# Side-chain replacements in an antibody Fv against bacterial acyl carrier protein

The starting design is an antibody Fv that sits on a largely helical face of a bacterial acyl carrier protein. Its heavy chain (HC) supplies most of the interface, and its light chain (LC) adds a smaller share. All structures and effects on binding here are computed estimates, untested by experiment.

Target sequence: MIRKEVLNNINDIFNDIFNDESIVITEASSAKDIDEWDSLNNIQIVVAVEKKFKIRFKASEISGWNNVGEMCDSIETLLQQK

Starting design: VH: QVQLVQSGAEVKKPGSSVKVSCKASGGTSDDYDASWVRQAPGQGLEWMGWIFPYYGMINYAQKFQGRVIITADESSNTAYMELNSLKSEDTAVYYCAKLLFEFIKKGGRETLIYTLIWGQGTMVTVSS VL: DIVLTQTPLSLPVSLGDQASISCRSSQSRRRRRSNNNLHWYLQKPGQSPKLLIYKASNRYSGVPDRFSGSGSGTDFTLKISRVEAEDLGVYFCSQFGGNSPETFGAGTKLELK

A model of the two together, with the target as the first chain:
Amino acid sequence: MIRKEVLNNINDIFNDIFNDESIVITEASSAKDIDEWDSLNNIQIVVAVEKKFKIRFKASEISGWNNVGEMCDSIETLLQQK
Amino acid sequence: QVQLVQSGAEVKKPGSSVKVSCKASGGTSDDYDASWVRQAPGQGLEWMGWIFPYYGMINYAQKFQGRVIITADESSNTAYMELNSLKSEDTAVYYCAKLLFEFIKKGGRETLIYTLIWGQGTMVTVSS
Amino acid sequence: DIVLTQTPLSLPVSLGDQASISCRSSQSRRRRRSNNNLHWYLQKPGQSPKLLIYKASNRYSGVPDRFSGSGSGTDFTLKISRVEAEDLGVYFCSQFGGNSPETFGAGTKLELK
Repeated sequence: MIRKEVLNNINDIFNDIFNDESIVITEASSAKDIDEWDSLNNIQIVVAVEKKFKIRFKASEISGWNNVGEMCDSIETLLQQK
Repeated sequence: QVQLVQSGAEVKKPGSSVKVSCKASGGTSDDYDASWVRQAPGQGLEWMGWIFPYYGMINYAQKFQGRVIITADESSNTAYMELNSLKSEDTAVYYCAKLLFEFIKKGGRETLIYTLIWGQGTMVTVSS
Repeated sequence: DIVLTQTPLSLPVSLGDQASISCRSSQSRRRRRSNNNLHWYLQKPGQSPKLLIYKASNRYSGVPDRFSGSGSGTDFTLKISRVEAEDLGVYFCSQFGGNSPETFGAGTKLELK
């Protein structure tokens, strides 16, 4: 799965969780850029990503991401370990 | 299919404690989250708290802060809710619940939906 | 943060009647977007709640087509076109919100006259 496809799937998840098809996610996107992105819905996003890609993040990874690009890095690393 | 099975009904005296268990089957061994919700007779649903131990998250409703303890044993896929200093007003059915995330095809892509999967409920009666 | 207000709290019906139940969300002004992540549950006596409608208008698997949901923004409605005995119970609306995974309405008891 290529990086652009990973990002598009993440964008779809954000659109579904916030129920807003106008949200555009880039690699630089973070909680600072998206007002609705808080600690509670962050867990929803993480769980949805894990289900979508059939992966499991470590808790330390989740707390360490500064943006969606770093989440994509984690996803790609975990997919390669399959 | 995830199923939640709770411990049996309990009768308690005021001032005592109760601990209700909730065992999940059909989930992964590395993952167990639980929400606890109660329903007093003839009343609506009242959220008590939530645990997601894998991610290090525990949240309690303000009303129950200091009286409720929610824990999980990931090795047995079992969550627990302990309510202390019981009062007659705590008489209720106590439910555990788990968030189920599903992807369904809608409009040419997979769309995320979510629901709660509920345990069967545990009646706790507090009477002198 | 989010409060769900259901009306009516009790809805007496005869079998075969149409029934209509409303749920109003307080929806925070800090969030510009409408939130259609409103769900409807039926709780029959002695049972746990079961999902009927997700995201305002979508019937869950196995739910009869006499159930329909509508609405957006802050105002949502559940309709039953022809009430059957198996439909009796308490209906809850629910929405993700605040500092909890779920927020619930107070419930509407659908009962025989």

Numbering runs sequentially along each chain. Binder residues carry HC or LC, and residues without a chain label belong to the target.

HC W50, HC F52, HC Y55 and HC M57 cover a hydrophobic patch around target I43, while HC Y54 lies against R56. From CDR-H3, HC F101, HC F103 and HC L112 gather around target A48. HC R109 forms salt bridges with target D12, D16 and E21, and HC E110 pairs with K52.

## Step 1: HC F to W at position 103, HC L to V at position 112, LC R to G at position 31

My read on these replacements is a probable loss in predicted affinity. HC W103 keeps the phenylalanine's contacts with target I13 and K52 but gives up A48 and K51. The shorter HC V112 holds its backbone hydrogen bond to D16 but no longer reaches I17 or A48. LC position 31 has no stable contact in either form. Thinner hydrophobic packing may explain the loss, and the starting design remains the working design.

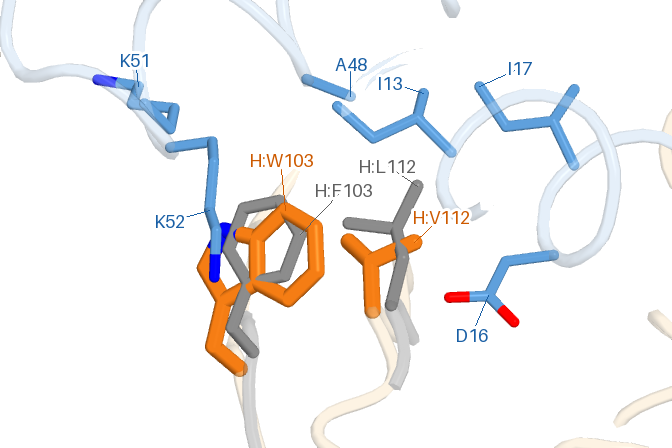
HC F103 to W and HC L112 to V near target I13, D16, I17, A48, K51 and K52, with old side chains gray, new ones orange and target residues blue. Dashes in these pictures mark polar contacts in a single prediction; the description keeps to bonds found in a majority of the models.

## Step 2: HC Y to W at position 114

Per the model, this replacement probably enhances recognition of the target. HC Y114 only grazes target Q44, the tryptophan finds no lasting contact, and HC F103 loses its packing against A48. The contacts do not explain the gain. HC W114 enters the working design.

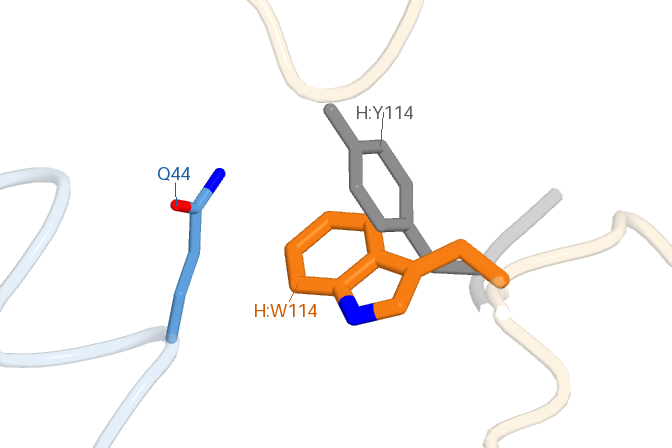
HC Y114 to W beside target Q44.

## Step 3: HC D to E at position 30, HC Y to L at position 54, HC R to K at position 109

With these replacements, the binder is expected to bind far less avidly than the working design. HC K109 merely brushes target E21, where arginine bridges D12, D16 and E21. HC L54 still rests on R56 but has no hydroxyl to bond with the F57 backbone. HC E30 preserves the backbone hydrogen bond to R56. The lost salt bridges are a plausible cause, though not an isolated one, and nothing is kept.

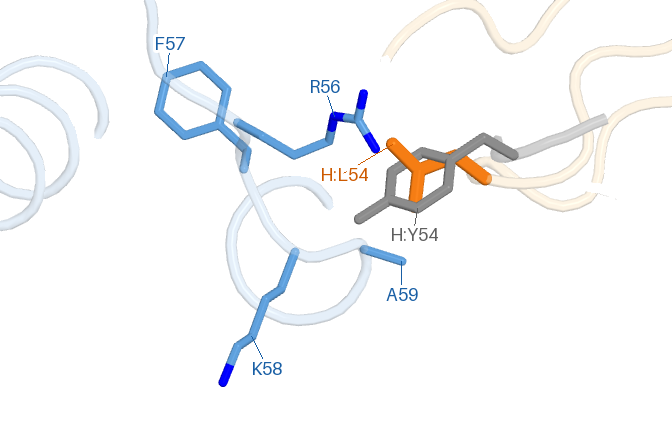
HC Y54 to L with target R56, F57, K58 and A59.

## Step 4: HC D to Y at position 30, HC R to H at position 109, LC R to V at position 33

Predicted affinity falls sharply relative to the working design. Beforehand, HC D30 makes a backbone hydrogen bond to target R56, HC R109 engages the acidic cluster, and LC R33 lies against N19 and D20. The variant cannot be placed reliably on the target, so its contacts are unknown. Histidine, shorter and mostly neutral, is probably a poor substitute for arginine here. The set is dropped.

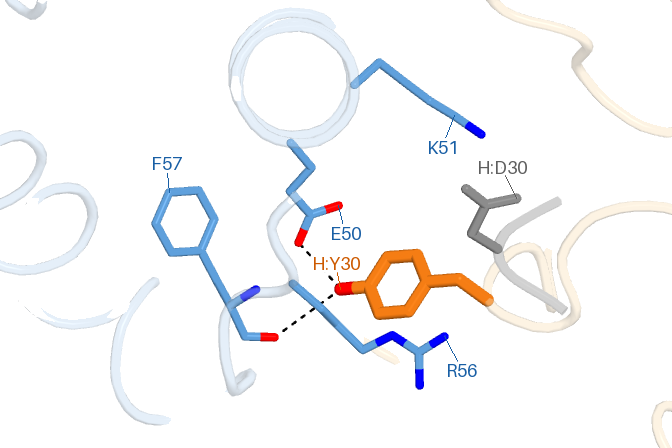
HC D30 to Y with target E50, K51, R56 and F57.

## Step 5: HC F to Y at position 101, HC L to F at position 112, LC R to L at position 29

This variant is predicted to bind less tightly than the working design. HC Y101 meets target V47 and K51 as phenylalanine does, and HC F112 retains leucine's contacts with D16, I17 and A48. LC position 29 has no regular partner before or after. These unchanged contacts leave the loss unexplained, and the working design stands.

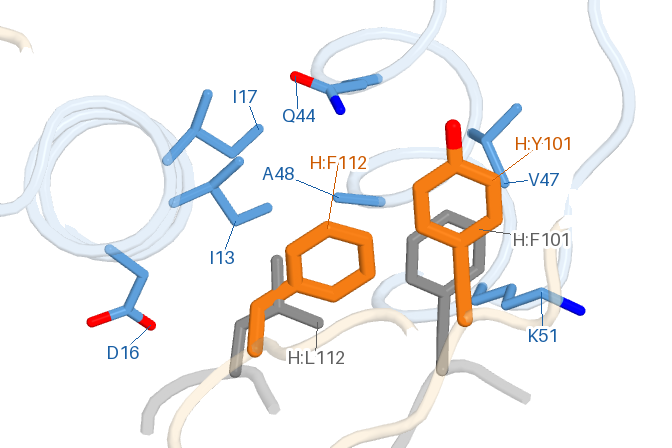
HC L112 to F and HC F101 to Y among target D16, I17, V47, A48 and K51.

## Step 6: HC T to S at position 111, HC W to M at position 114, LC R to L at position 30

I read this set as a probable gain in computed affinity. HC M114 settles against target I17 and Q44, which tryptophan does not engage, and HC Y55 picks up V47. HC S111 skims D16 just as threonine does, while LC position 30 has no stable contact either way. Flexible methionine may fit this surface better than a rigid ring, but its share is not isolated. All three replacements are carried forward.

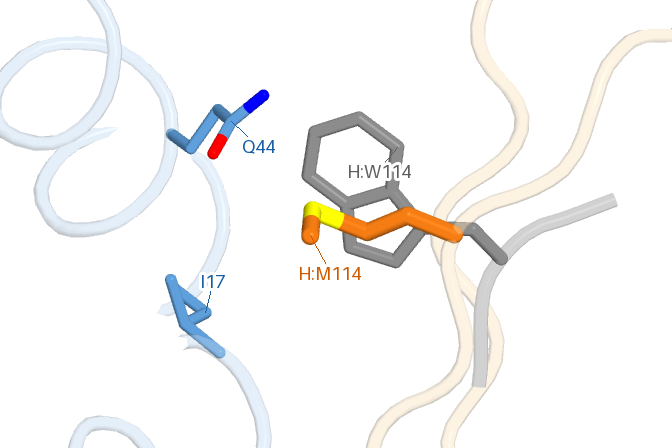
HC W114 to M with target I17 and Q44.

## Step 7: HC Y to H at position 54, HC L to F at position 112, LC R to K at position 32

In the model, these replacements probably impair recognition. HC H54 preserves tyrosine's contacts with target R56 and F57, and LC K32 turns a glancing contact with E36 into a backbone hydrogen bond. HC F112 trades packing on D16 for Q44 and V47, and the binder shifts. Despite new polar contacts elsewhere, packing is lost between HC F101 and A48, HC F103 and I13, and HC R109 and D12. The larger ring may disturb its neighbours, and the set is dropped.

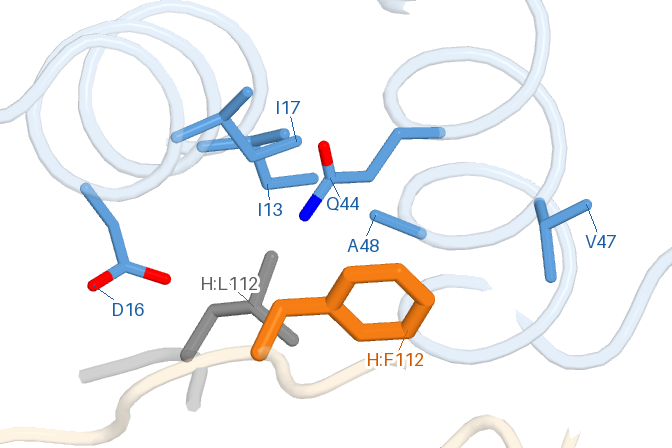
HC L112 to F with target I13, D16, I17, Q44, V47 and A48.

## Step 8: HC Y to L at position 55, LC K to G at position 55, LC S to E at position 100

This binder should, by prediction, hold the target much less avidly than the working design. HC L55 keeps target I43 and I62 but loses V46, V47 and the hydrogen bond to E50. The LC replacements remove faint contacts with D16 and L40. The binder also moves, and HC F103 loses I13 and K52. Tyrosine probably suits this site by pairing a broad ring with a polar tip. None of the three is kept.

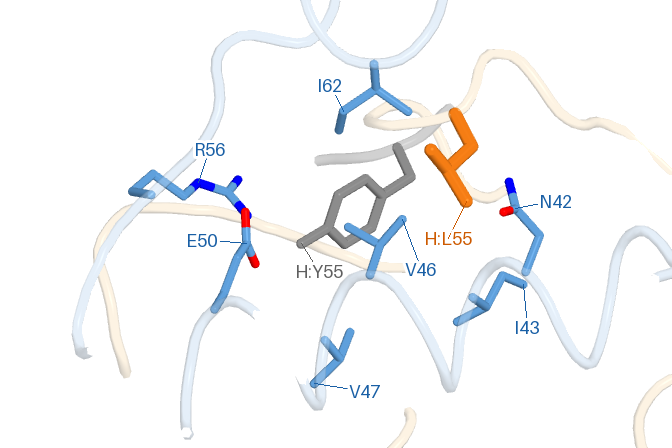
HC Y55 to L with target I43, V46, V47, E50 and I62.

## Step 9: HC L to F at position 112

Modelled affinity decreases with this single replacement. HC F112 again keeps the backbone hydrogen bond to target D16 while its packing moves toward Q44 and V47. The binder shifts, HC F101 loses A48, and HC R109 loses both its packing and its salt bridge with D12. Phenylalanine is therefore unfavourable by itself, perhaps because it is too bulky. HC L112 stays.

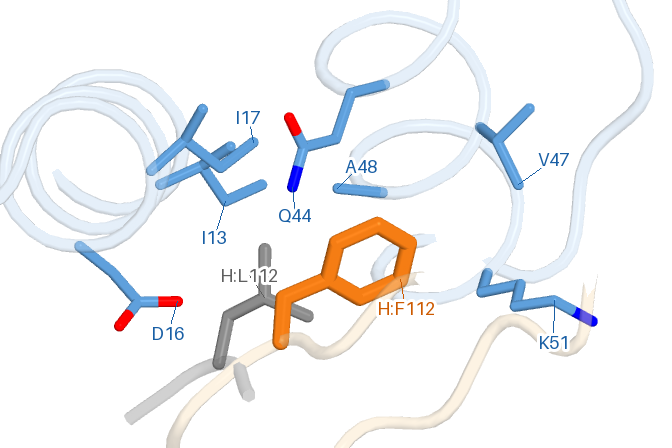
HC L112 to F among target D16, I17, Q44, V47, A48 and K51.

## Step 10: HC Y to F at position 54, HC L to E at position 99, LC R to F at position 31

This variant is computed to bind about as tightly as the working design. HC F54 stays on target R56 without the hydrogen bond to F57, and LC F31 gives up arginine's contact with E36 and salt bridge to D35. HC E99 gains a hydrogen bond to Q44, where leucine has no partner, and HC F52 gains V47. Gains and losses may cancel, and the working design is unchanged.

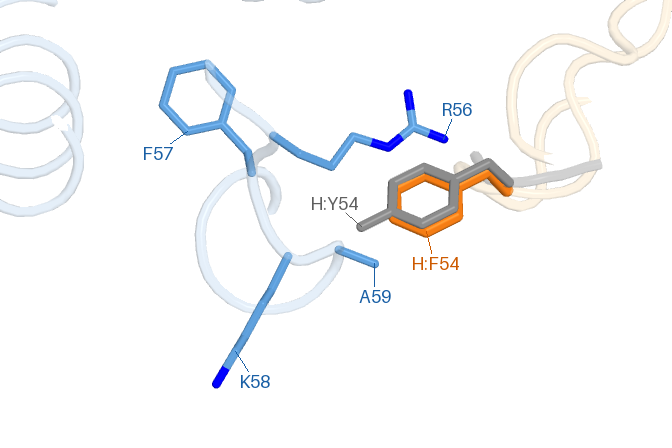
HC Y54 to F with target R56, F57, K58 and A59.

## Step 11: HC Y to H at position 54, HC R to K at position 109, LC R to D at position 31

My read here is a likely loss in predicted affinity. HC H54 retains the contacts with target R56 and F57, but HC K109 bridges only E21, letting go of D12 and D16. LC D31 loses arginine's hold on D35 and E36. Lysine's compact charged tip probably cannot span the acidic cluster as arginine's broad guanidinium group does. The set is discarded.

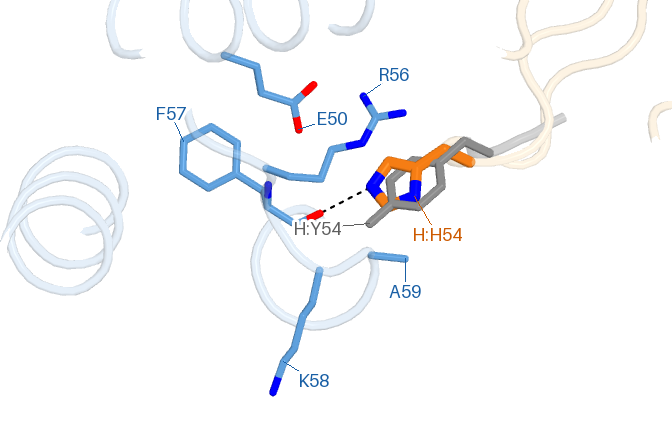
HC Y54 to H with target E50, R56, F57, K58 and A59.

## Step 12: HC R to N at position 109, HC S to G at position 111, LC F to L at position 96

Per the model, this combination probably weakens recognition. Short, neutral HC N109 loses the salt bridges to target D12, D16 and E21. HC G111 grazes D16 as serine does, and LC L96 loses a faint contact with Q44. New packing by HC Y55 on E50 and HC N59 on L40 apparently cannot offset the missing charge pairs. The working design stands.

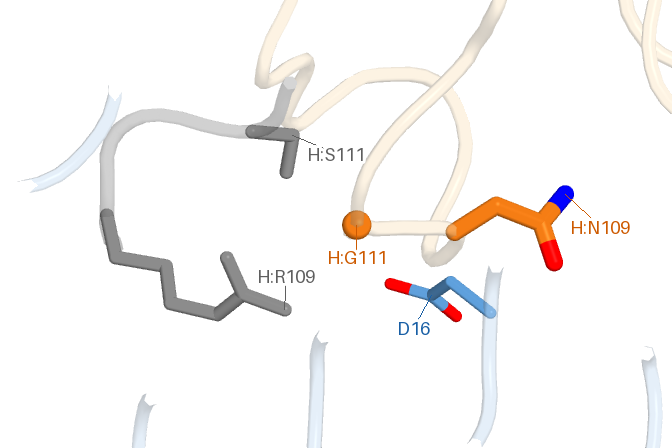
HC R109 to N and HC S111 to G near target D16, with the old binder laid onto the new pose.

## Step 13: HC M to S at position 57, HC F to Y at position 101, LC R to S at position 33

With these replacements, the binder is expected to bind more avidly than the working design. HC S57 largely withdraws from methionine's contact with target I43, while HC W50 gains I43, HC F52 gains V47, and HC Y55 exchanges V47 for A59. HC Y101 keeps phenylalanine's contacts with Q44, V47, A48 and K51, and LC position 33 is unengaged in both forms. The small serine may let neighbouring rings settle, though credit belongs to the set. All three join the working design.

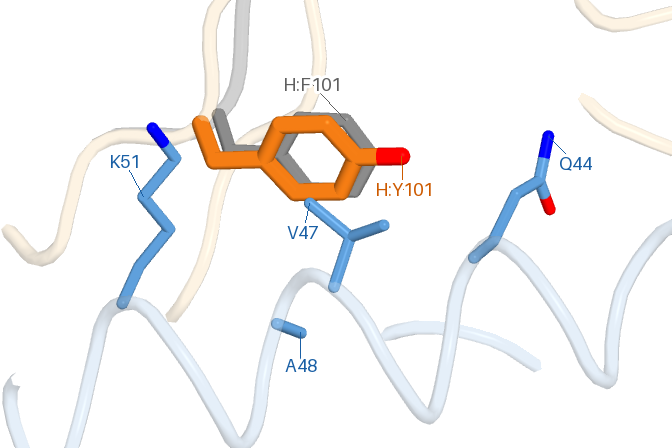
HC F101 to Y with target Q44, V47, A48 and K51.

## Step 14: LC R to K at position 32

Predicted affinity is maintained relative to the working design. LC R32 only brushes target S22, and lysine has no lasting partner, while LC G98 gains a backbone hydrogen bond to N41. This peripheral site seems to tolerate either basic residue. The replacement is not adopted.

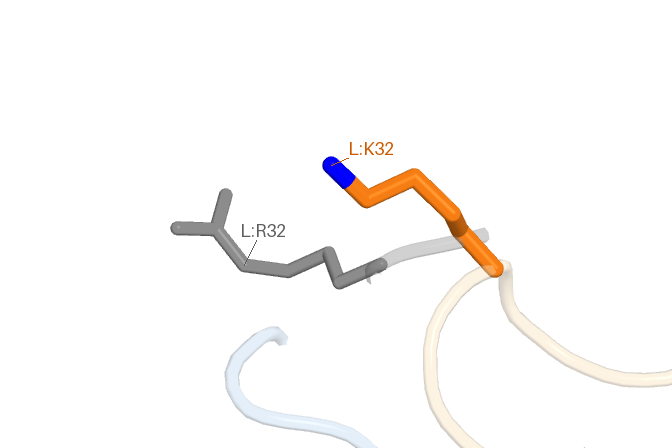
LC R32 to K, with the old binder laid onto the new pose and no target residue close enough to draw.

## Step 15: HC Y to Q at position 101

The glutamine variant is modelled to bind about as tightly as the working design. HC Q101 still lies against target V47, A48 and K51, and exchanges ring packing on Q44 for hydrogen bonds to the Q44 and A48 backbones. HC D31 switches its salt bridge from K51 to R56. Polar bonds may compensate for the missing ring. HC Y101 stays.

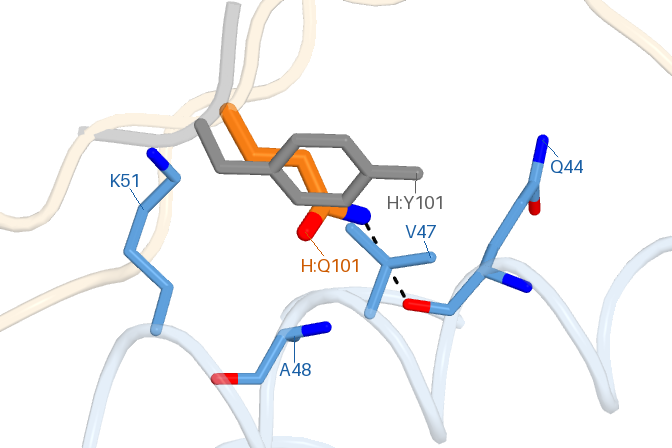
HC Y101 to Q with target Q44, V47, A48 and K51.

## Step 16: LC G to V at position 98

I read this as probably no real difference in predicted affinity. LC G98 skims target D38 and L40, and valine skims only D38. Elsewhere, HC D31 gains a salt bridge to R56 but approaches the like-charged E50. The added bulk seems to find little use, and glycine is retained.

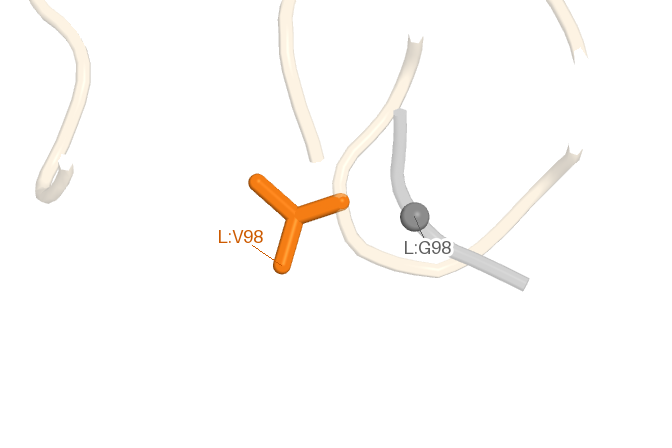
LC G98 to V, with no target residue near enough to draw.

## Step 17: HC L to F at position 112, LC R to K at position 32, LC G to S at position 98

According to the model, these replacements probably impair recognition severely. HC F112 keeps leucine's contacts with target D16, I17 and A48, and the LC replacements lose only faint contacts with S22 and L40. HC Y101 loses Q44, HC Y55 trades A59 for V47, and HC D31 switches from K51 to R56. The direction matches the other HC F112 variants, but the contacts do not explain the size of the loss. The set is dropped.

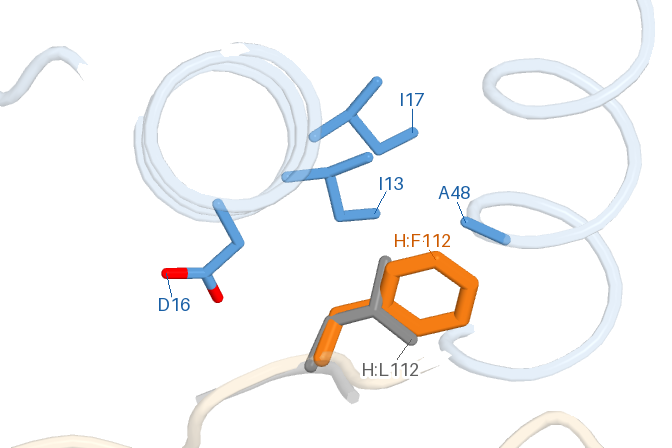
HC L112 to F with target I13, D16, I17 and A48.

## The resulting design

The best design is the one from step 13, predicted to bind far better than the start and modelled with a confident interface. It carries HC S57, HC Y101, HC S111, HC M114, LC L30 and LC S33.

Final design: VH: QVQLVQSGAEVKKPGSSVKVSCKASGGTSDDYDASWVRQAPGQGLEWMGWIFPYYGSINYAQKFQGRVIITADESSNTAYMELNSLKSEDTAVYYCAKLLYEFIKKGGRESLIMTLIWGQGTMVTVSS VL: DIVLTQTPLSLPVSLGDQASISCRSSQSRLRRSSNNNLHWYLQKPGQSPKLLIYKASNRYSGVPDRFSGSGSGTDFTLKISRVEAEDLGVYFCSQFGGNSPETFGAGTKLELK

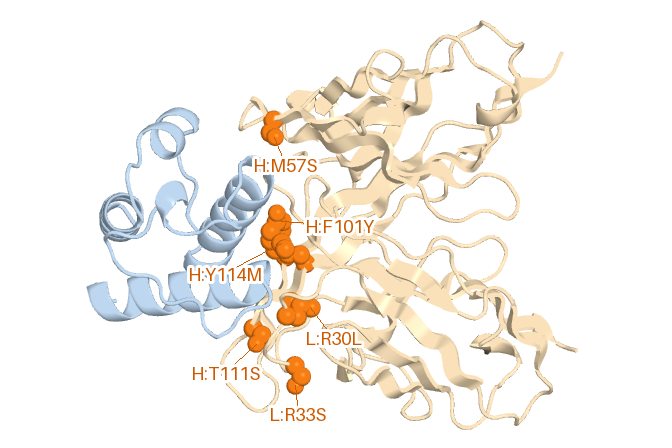
The whole final complex, with the target pale blue, the binder pale orange and side chains that differ from the start as orange spheres.

## What this target wants from a binder

The predictions favor a hydrophobic centre bordered by matched charges. Aromatic HC W50, HC F52 and HC Y55 cover the patch around target I43, with the tyrosine also bonding to E50. HC F103 covers I13, K51 and K52, while aliphatic HC L112 and HC M114 meet I17. At the border, HC R109 spans D12, D16 and E21, and acidic HC D31 and HC E110 pair with K51 and K52.

There is some latitude elsewhere. HC position 101 accepts tyrosine or glutamine, and peripheral LC positions 32 and 98 tolerate lysine and valine, respectively. HC Y54 lies on target R56, and its hydrogen bond may be dispensable when other contacts compensate. Small HC S57 and flexible HC M114 are favored, though only as parts of combined replacements.

The predictions argue most directly against phenylalanine at HC position 112, which loses alone and in every combination. On the weaker evidence of combined replacements, they also argue against shortening HC L112 to valine, removing the ring of HC Y54 or HC Y55, and replacing HC R109, even with lysine.